The target was a bacterial Ig-like domain-containing protein from Magnetococcus: MSNCIDGTLGVNFTKRASRPDFQLGHTVRGNENTLWIYVLAAEAVATGSCTVNTTTYALTDAAGNHTAEAAFAAGEYGWVKQSAGLTV

The starting antibody Fv, numbered sequentially along each chain, was: VH: QVQLVESGPEMRKPGESLKISCKTSGYNFKNYQIAWVRQLPGKGLQWMGIIDPNEGDTRYHPSVQGHVTMSTDSSLTTAYLQWSSLKASDTGIYYCARIGEPNEGDFDKQSWGQGTLVTVSS VL: DIQLTQSPDSLAVSLGERATINCKSSQSLLIPLLNQNFLAWYQHKSGQPPKLLFFWASIRASGVSDRFSGSGSGTDFTLTIDNLQAEDVALYYCQHLRGKLYNFGQGTKLEIK

In silico complex, binder last:
């Protein structure tokens, strides 16, 4: 179960919303020292591997260095997890 | 300078095992996925899948799922492609590639291995 | 599953003339909110690894001659080679980058007439 642990209020890693709850690119810490980033899905994104544009924070379904723990419809906002070894 | 150097040509009979390698250098191995692409005789290029060196997470094309195994060794900065039981239809040229993410403007910063010829015949 | 169909399968063109290769996708490759087409073009010469020519349909990769151009959107894409040179003899492939599987088209063989 993935949960925010850095004290940021209102974080739900599986919630998807048509309006942003946070600023795009906002990051928070999860349990097990995970890092999560707030993104906007540019297309439908399945659970699992996905990719984030690190300038615009657009999320696409292509395999990449992030993980969606719940699916996105196009135009939805939500959180994705960064890969454990990512050093950016 | 980014380099991917693949292991040399291989000849095998059907049913034999094989592990080929792709040694990388000149970049942080854990920052990029490694793709495998093959060319079979009389057919074009086929994307086989990708592996994320960080978590060993792999994505296989359905046509090779269960037939090949992709792995990495981060201490050797090397990716591997492995068969437990080769078929004659596995004959072809196998390329590894470091490819950027499609969603990033640096997708054109690709580096490819020189290819490994695998020949499987009775 | 997105399939790519190239046409023609082979093409013979005289030196200095224009070669045109088409790629048709079974589904749109346009990412609506990005307004970007997730399609790439490759050149593959015997004895060499594939070489990226274009990504996002029309963005030229580093080191690719301006004689090459990529165009199209949605499901229909075109690679054009102007002023054909002998060094352009190769197989050409489109590849989609949408979703989890990155299938190539069947390839187009380009020869000098």
């Amino acid at each position: 179960m993935s949960n925010c642990i850095d004290g940021t209020l209102g974080v739900n890693f599986t919630k998807r919303a048509s309006r942003p709850d946070f600023q795009l690119g906002h990051t928070v810490r999860g349990n097990e020292n995970t890092l999560w980033i707030y993104v906007l899905a540019a297309e439908a994104v399945a659970t699992g591997s996905c990719t984030v544009n690190t300038t615009t924070y657009a999320l696409t379904d292509a395999a990449g260095n992030h993980t969606a723990e719940a699916a996105f419809a196009a135009g939805e906002y939500g959180w994705v997890k960064q890969s454990a070894g990512l050093t950016v | 300078q980014v380099q991917l150097v693949e292991s040399g040509p291989e000849m095998r009979k059907p049913g034999e095992s094989l592990k080929i390698s792709c040694k990388t250098s000149g970049y942080n191995f854990k920052n990029y996925q490694i793709a495998w692409v093959r060319q079979l005789p009389g057919k074009g290029l086929q994307w086989m899948g990708i592996i994320d060196p960080n978590e060993g997470d792999t994505r296989y094309h359905p046509s090779v799922q269960g037939h090949v195994t992709m792995s990495t060794d981060s201490s050797l900065t090397t990716a591997y492609l492995q068969w437990s039981s080769l078929k004659a239809s596995d004959t072809g040229i196998y390329y590894c590639a470091r490819i950027g993410e499609p969603n990033e403007g640096d997708f054109d910063k690709q580096s490819w291995g020189q290819g490994t010829l695998v020949t499987v015949s009775s | 599953d997105i399939q790519l169909t190239q046409s023609p399968d082979s093409l013979a063109v005289s030196l200095g003339e224009r070669a045109t290769i088409n790629c048709k996708s079974s589904q749109s490759l346009l990412i609506p909110l990005l307004n970007q087409n997730f399609l790439a073009w490759y050149q593959h010469k015997s004895g060499q690894p594939p070489k990226l020519l274009f990504f996002w349909a029309s963005i030229r990769a580093s080191g690719v001659s301006d004689r090459f151009s990529g165009s199209g959107s949605g499901t229909d894409f075109t690679l054009t080679i102007d002023n054909l040179q002998a060094e352009d003899v190769a197989l050409y492939y489109c590849q989609h980058l949408r979703g989890k599987l990155y299938n190539f088209g069947q390839g187009t063989k380009l020869e000098i007439k």

Every structure here, and every gain, loss or lack of change in binding, was computed rather than measured.

## Variant 1: VL Phe38Leu

We began in CDR-L1, where VL Phe38 rested against target Thr60. With leucine there, predicted affinity fell, so the starting design remained the baseline. No reliable pose emerged, leaving only a guess that the aromatic ring provided support that leucine could not.

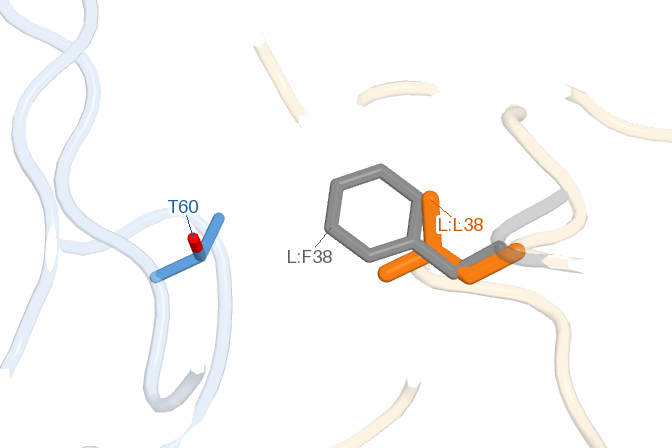
VL Phe38Leu near target Thr60, with the old side chain gray, the new one orange and the target blue. In every panel, a dashed line is a polar contact in that particular model; some don't hold up in repeat predictions, and the text doesn't count them.

## Variant 2: VH Glu104Ala

In CDR-H3, VH Glu104 hydrogen-bonded to the backbone of target Thr54. Trimming it to alanine was predicted to be neutral and was not kept. Alanine only grazed the target, but new contacts elsewhere, including a hydrogen bond from VH Glu101 to the target Val52 backbone, may have compensated.

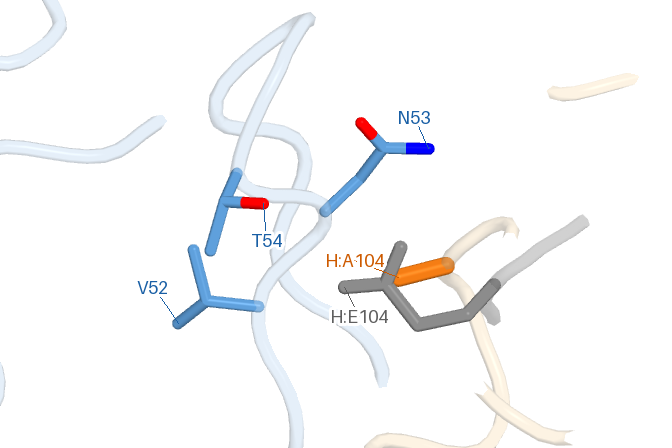
VH Glu104Ala beside target Val52, Asn53 and Thr54.

## Variant 3: VH Asn54Gly

VH Asn54, in CDR-H2, just brushed target Gly85 and Leu86. Glycine left predicted binding unchanged, and the baseline stood. The position now had no lasting contact, but there had apparently been little to lose.

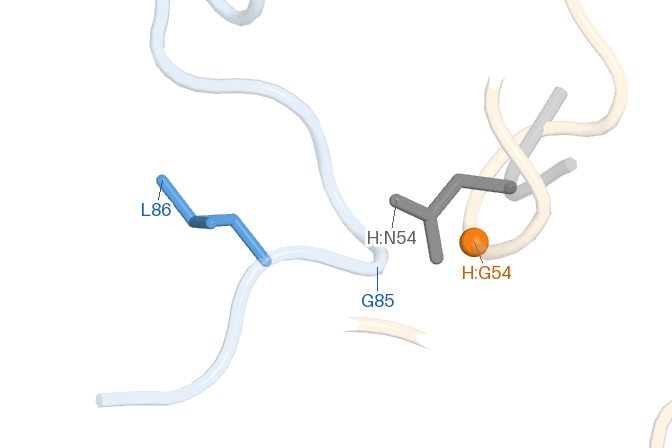
VH Asn54Gly near target Gly85 and Leu86.

## Variant 4: VH Asn31Tyr and Gln33Leu

In CDR-H1, VH Asn31 lightly touched target Asn65, Gly85 and Thr87, while VH Gln33 hydrogen-bonded to the target Gly64 backbone. Replacing both made no appreciable difference to predicted affinity, and neither substitution was retained. Tyr31 bonded to Asn65 through its own backbone, and Leu33 leaned on Gly64, perhaps an even trade for the lost hydrogen bond.

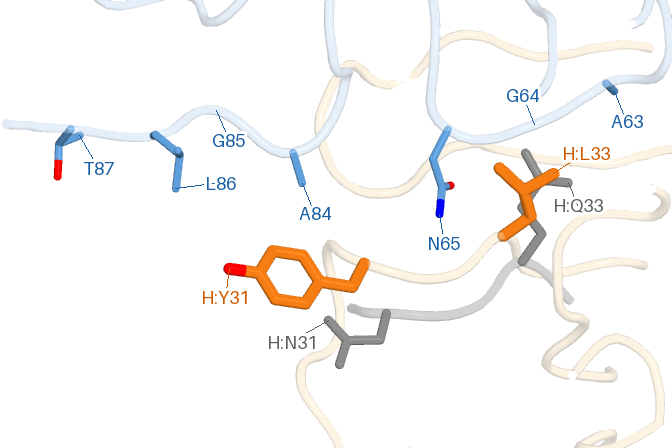
VH Asn31Tyr and Gln33Leu with target Ala63 to Asn65 and Ala84 to Thr87.

## Variant 5: VH Glu55Asp

VH Glu55, in CDR-H2, had no persistent contact with the target. Shortening it to aspartate was predicted to be neutral, so glutamate stayed. Aspartate also made no lasting contact and preserved the charge, which probably explained the indifference.

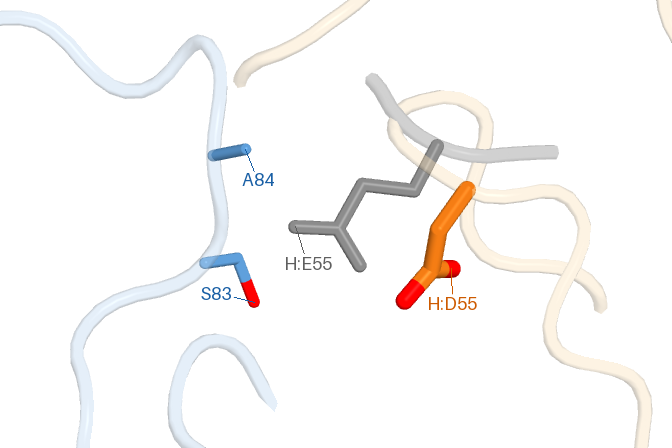
VH Glu55Asp near target Ser83 and Ala84.

## Variant 6: VL Tyr102Trp

Over in CDR-L3, VL Tyr102 hydrogen-bonded to the backbone of target Ala63. With tryptophan, predicted affinity rose, and this became the baseline. The larger ring lay against target Ala62 and Ala63, and VL Ile31 and Lys100 gained packing, although CDR-H3 lost contacts with target Thr51 and Asn53. Covering those small nonpolar side chains was plausibly worth more than tyrosine's hydrogen bond.

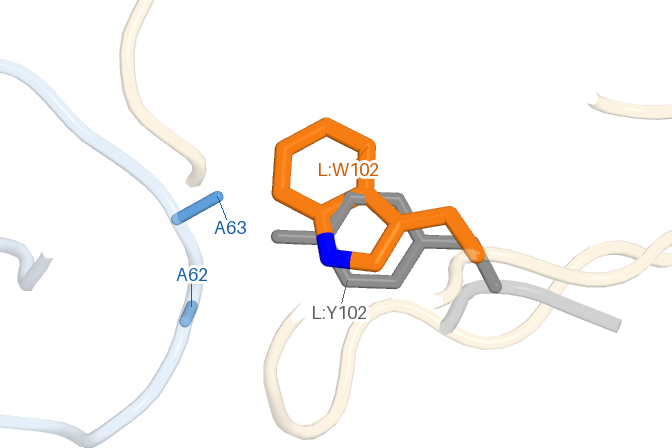
VL Tyr102Trp with target Ala62 and Ala63.

## Variant 7: VH Glu101Gln

VH Glu101, in CDR-H3, packed against target Thr51, Gly64 and Asn65, and hydrogen-bonded to His66 and the Asn65 backbone. Removing its charge left predicted binding unchanged, and the substitution was set aside. Glutamine kept only the Thr51 contact, but VH Asn103 recovered its contacts with target Thr51 and Asn53, possibly balancing the loss.

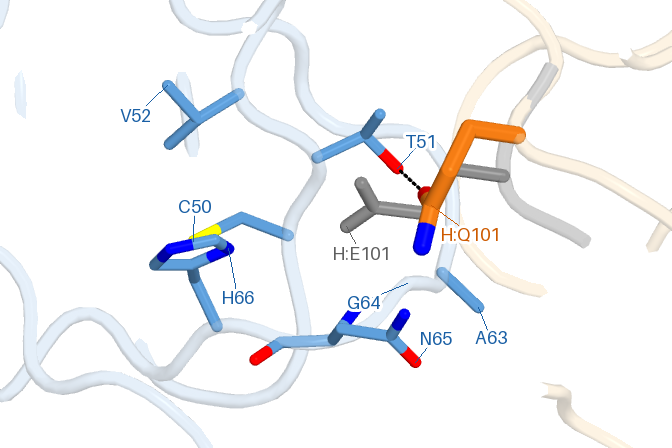
VH Glu101Gln among target Cys50 to Val52 and Ala63 to His66.

## Variant 8: VL Gly99Phe

VL Gly99, in CDR-L3, shared a backbone-to-backbone hydrogen bond with target Ala63. Phenylalanine was predicted to be deleterious, and glycine stayed. The bond survived and the ring met target Asp61, but VL Ile31 lost contact with target Glu43, and VH Asp52 with target Ser83. A bulky nonpolar group beside an acid may have unsettled the fit.

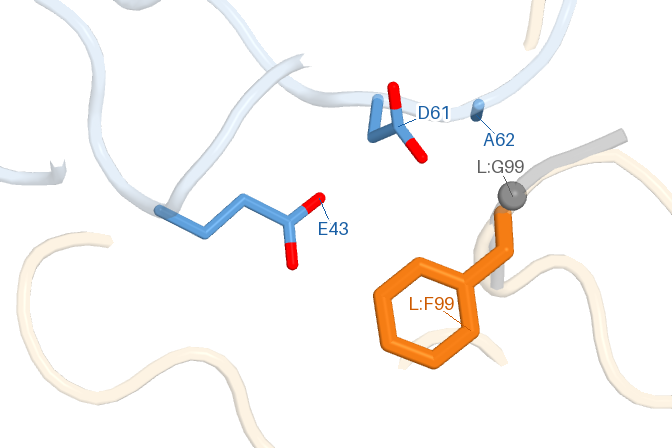
VL Gly99Phe near target Glu43, Asp61 and Ala62.

## Variant 9: VH Pro102Leu and VL Lys100Met

VH Pro102, in CDR-H3, sat against target Thr51 and Ala62. VL Lys100, in CDR-L3, formed a salt bridge with target Asp61, hydrogen-bonded to the Ser49 and Asp61 backbones, and packed against Ser49 and Ala63. Together, the substitutions reduced predicted binding and were dropped. Leucine hardly reached the target, and methionine kept only the Ser49 packing. Losing lysine's charged amine was a likely cause, though it was not tested alone.

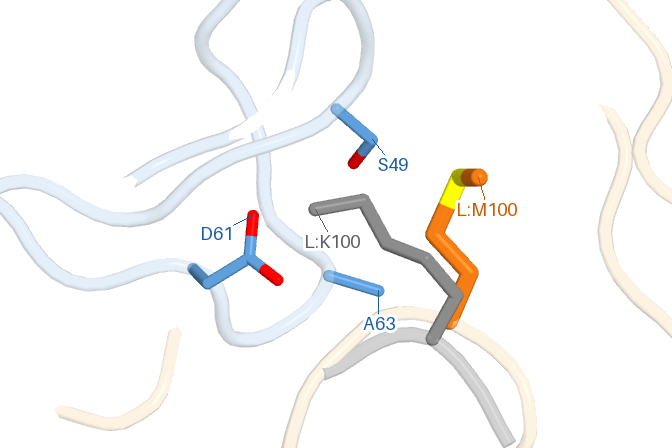
VL Lys100Met with target Ser49, Asp61 and Ala63.

## Variant 10: VH Pro102Ser

Next, VH Pro102, still against target Thr51 and Ala62, became serine. Predicted binding improved, giving a new baseline. Serine only skimmed Ala62, so its own contacts did not explain the gain. However, VH Glu101 gained a hydrogen bond to target Asn65 while losing one to His66, and the VH Asn103 backbone bonded to target Asn53. Replacing the rigid proline with a small residue may have let these neighbors settle.

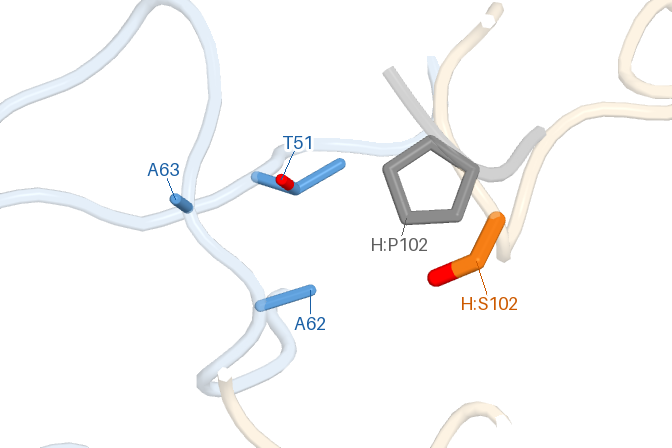
VH Pro102Ser near target Thr51, Ala62 and Ala63.

## Variant 11: VH Asn103Gly, VL Leu33Phe and VL Leu34Pro

In CDR-H3, VH Asn103 lay against target Thr51, Asn53 and Thr60, its backbone bonded to Asn53. In CDR-L1, VL Leu33 and Leu34 both covered target Ala42. With all three replaced, predicted affinity fell sharply, and the baseline held. The complex could not be modelled with confidence. Deleting a well-connected side chain, adding a ring or constraining the loop with proline could each have contributed.

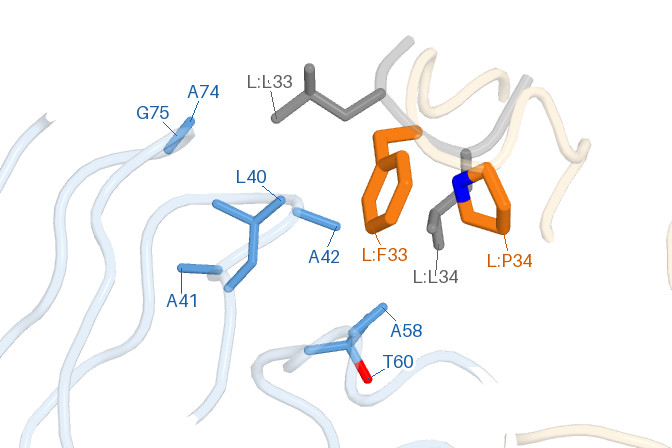
VL Leu33Phe and Leu34Pro, overlaid on the baseline pose, near target Leu40 to Ala42, Ala58, Thr60, Ala74 and Gly75.

## Variant 12: VH Glu101Gln and VL Leu33Met

VH Glu101 now packed against target Thr51 and Asn65, hydrogen-bonding to both the backbone and side chain of Asn65, while VL Leu33 touched target Ala42. This pair of substitutions was predicted to be beneficial, and both were carried forward. Glutamine kept those contacts except the side-chain bond, and flexible methionine extended across target Leu40, Ala42 and Gly75. That broader nonpolar coverage was a plausible reason, but Glu101Gln had been tested alone only on an earlier baseline, so the credit remained shared.

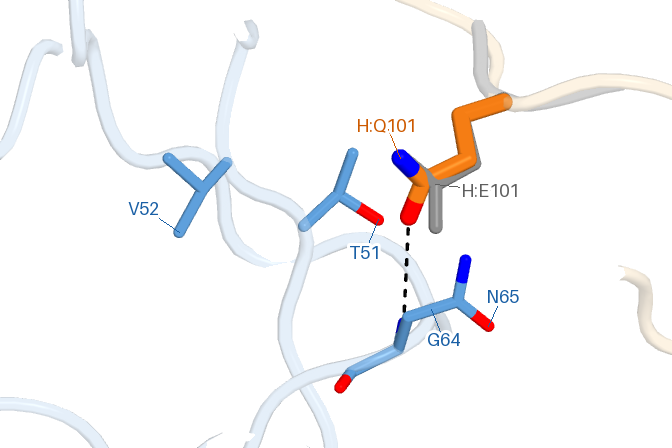
VH Glu101Gln with target Thr51, Val52, Gly64 and Asn65.

## Variant 13: VH Asn31Asp, Asn54Ala and Glu104Thr

VH Asn31 touched target Leu86 and hydrogen-bonded to Thr87, and VH Asn54 rested on target Ser83 and Ala84. VH Glu104 packed against target Asn53 and bonded to Thr54. Predicted affinity rose with the three substitutions, and all joined the baseline.

Asp31 kept the Thr87 bonds, packed against Thr87 and Val88, and bonded to Asn65 through its backbone. Nearby, VH Asn28 engaged target Gly85 and Thr87. Ala54 made only glancing contact, and Thr104 kept just Asn53. A closer CDR-H1 fit at the target's C-terminus may have outweighed the losses, though no substitution was isolated.

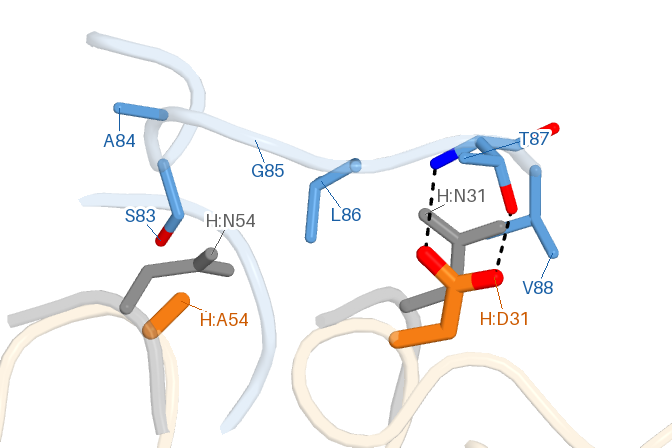
VH Asn31Asp and Asn54Ala along target Ser83 to Val88.

## Variant 14: VH Lys30Leu

VH Lys30, in CDR-H1, only grazed target Asn65 and Ala84 to Leu86. Leucine left predicted binding unchanged and was not adopted. It settled against Gly85, which, lacking a side chain, probably offered little surface to bury.

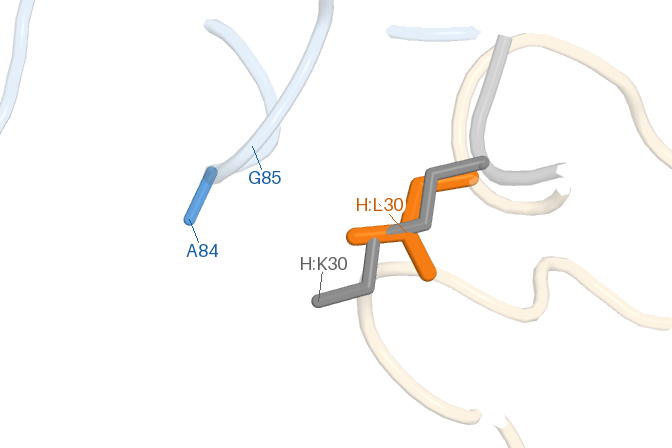
VH Lys30Leu near target Ala84 and Gly85.

## Variant 15: VH Ile50Val, VH Glu55Asp and VL Gly99Ser

In CDR-H2, VH Ile50 brushed target Ala63, while VH Glu55 by now touched target Ser83 and bonded to the Ala84 backbone. VL Gly99 lightly contacted target Asp61 to Ala63. The combination was predicted to be deleterious and was discarded. Valine and serine remained marginal contacts, aspartate lost its hold, and VL Lys100 lost its packing on target Ala63. The shorter acid may have mattered now that glutamate had a partner, or VL position 99 may have preferred glycine.

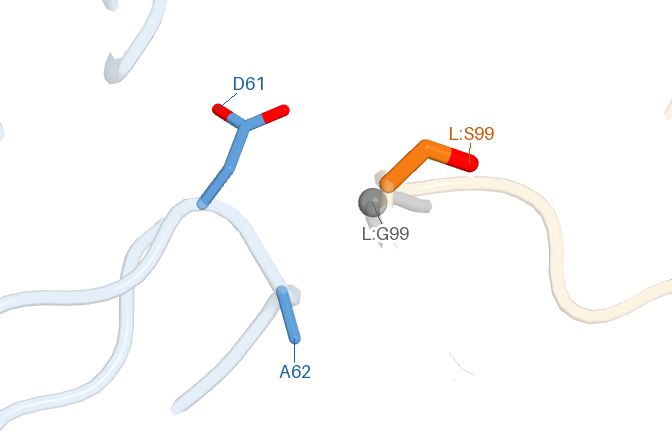
VL Gly99Ser near target Asp61 and Ala62.

## What the predictions favored

The best design was variant 13, with a confidently modelled interface and far higher predicted affinity than the start. It carried VH Asn31Asp, Asn54Ala, Glu101Gln, Pro102Ser and Glu104Thr, with VL Leu33Met and Tyr102Trp.

Its sequence was: VH: QVQLVESGPEMRKPGESLKISCKTSGYNFKDYQIAWVRQLPGKGLQWMGIIDPAEGDTRYHPSVQGHVTMSTDSSLTTAYLQWSSLKASDTGIYYCARIGQSNTGDFDKQSWGQGTLVTVSS VL: DIQLTQSPDSLAVSLGERATINCKSSQSLLIPMLNQNFLAWYQHKSGQPPKLLFFWASIRASGVSDRFSGSGSGTDFTLTIDNLQAEDVALYYCQHLRGKLWNFGQGTKLEIK

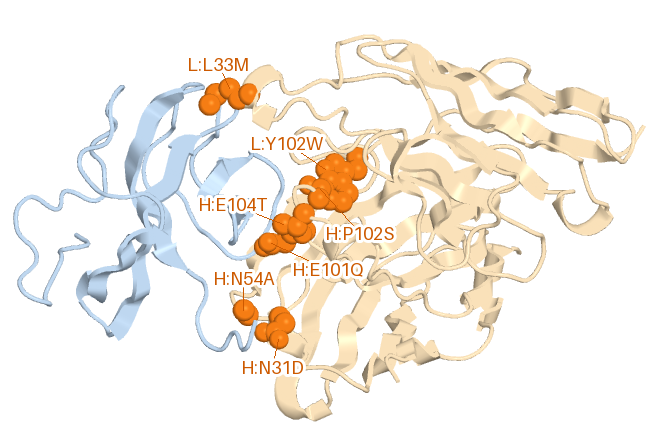
The whole final complex, with the target pale blue, the binder pale orange and side chains that differ from the start as orange spheres.

From VL, the predictions favored nonpolar cover for the target's small residues: Trp102 on target Ala62, and Ile31, Met33 and Leu34 around target Ala42. Positive charges complemented this, with VL Arg98 pairing with target Glu43 and VL Lys100 with target Asp61.

From VH, the favored contacts were mostly polar. Asn28 and Asp31 bonded to target Thr87, Gln33 and Glu55 reached the target Gly64 and Ala84 backbones, and Asn103 engaged target Asn53, Ala58 and Thr60. Gln101 packed against target Thr51, and serine was preferred to proline at VH 102. VH positions 30, 54 and 104 appeared tolerant.

The predictions argued against replacing VL Phe38 with leucine or putting bulk at VL Gly99. Less certainly, since these were tested only in combination, they cautioned against removing the VL Lys100 charge, shortening VH Glu55 once it was engaged, or stripping VH Asn103 while reshaping VL positions 33 and 34.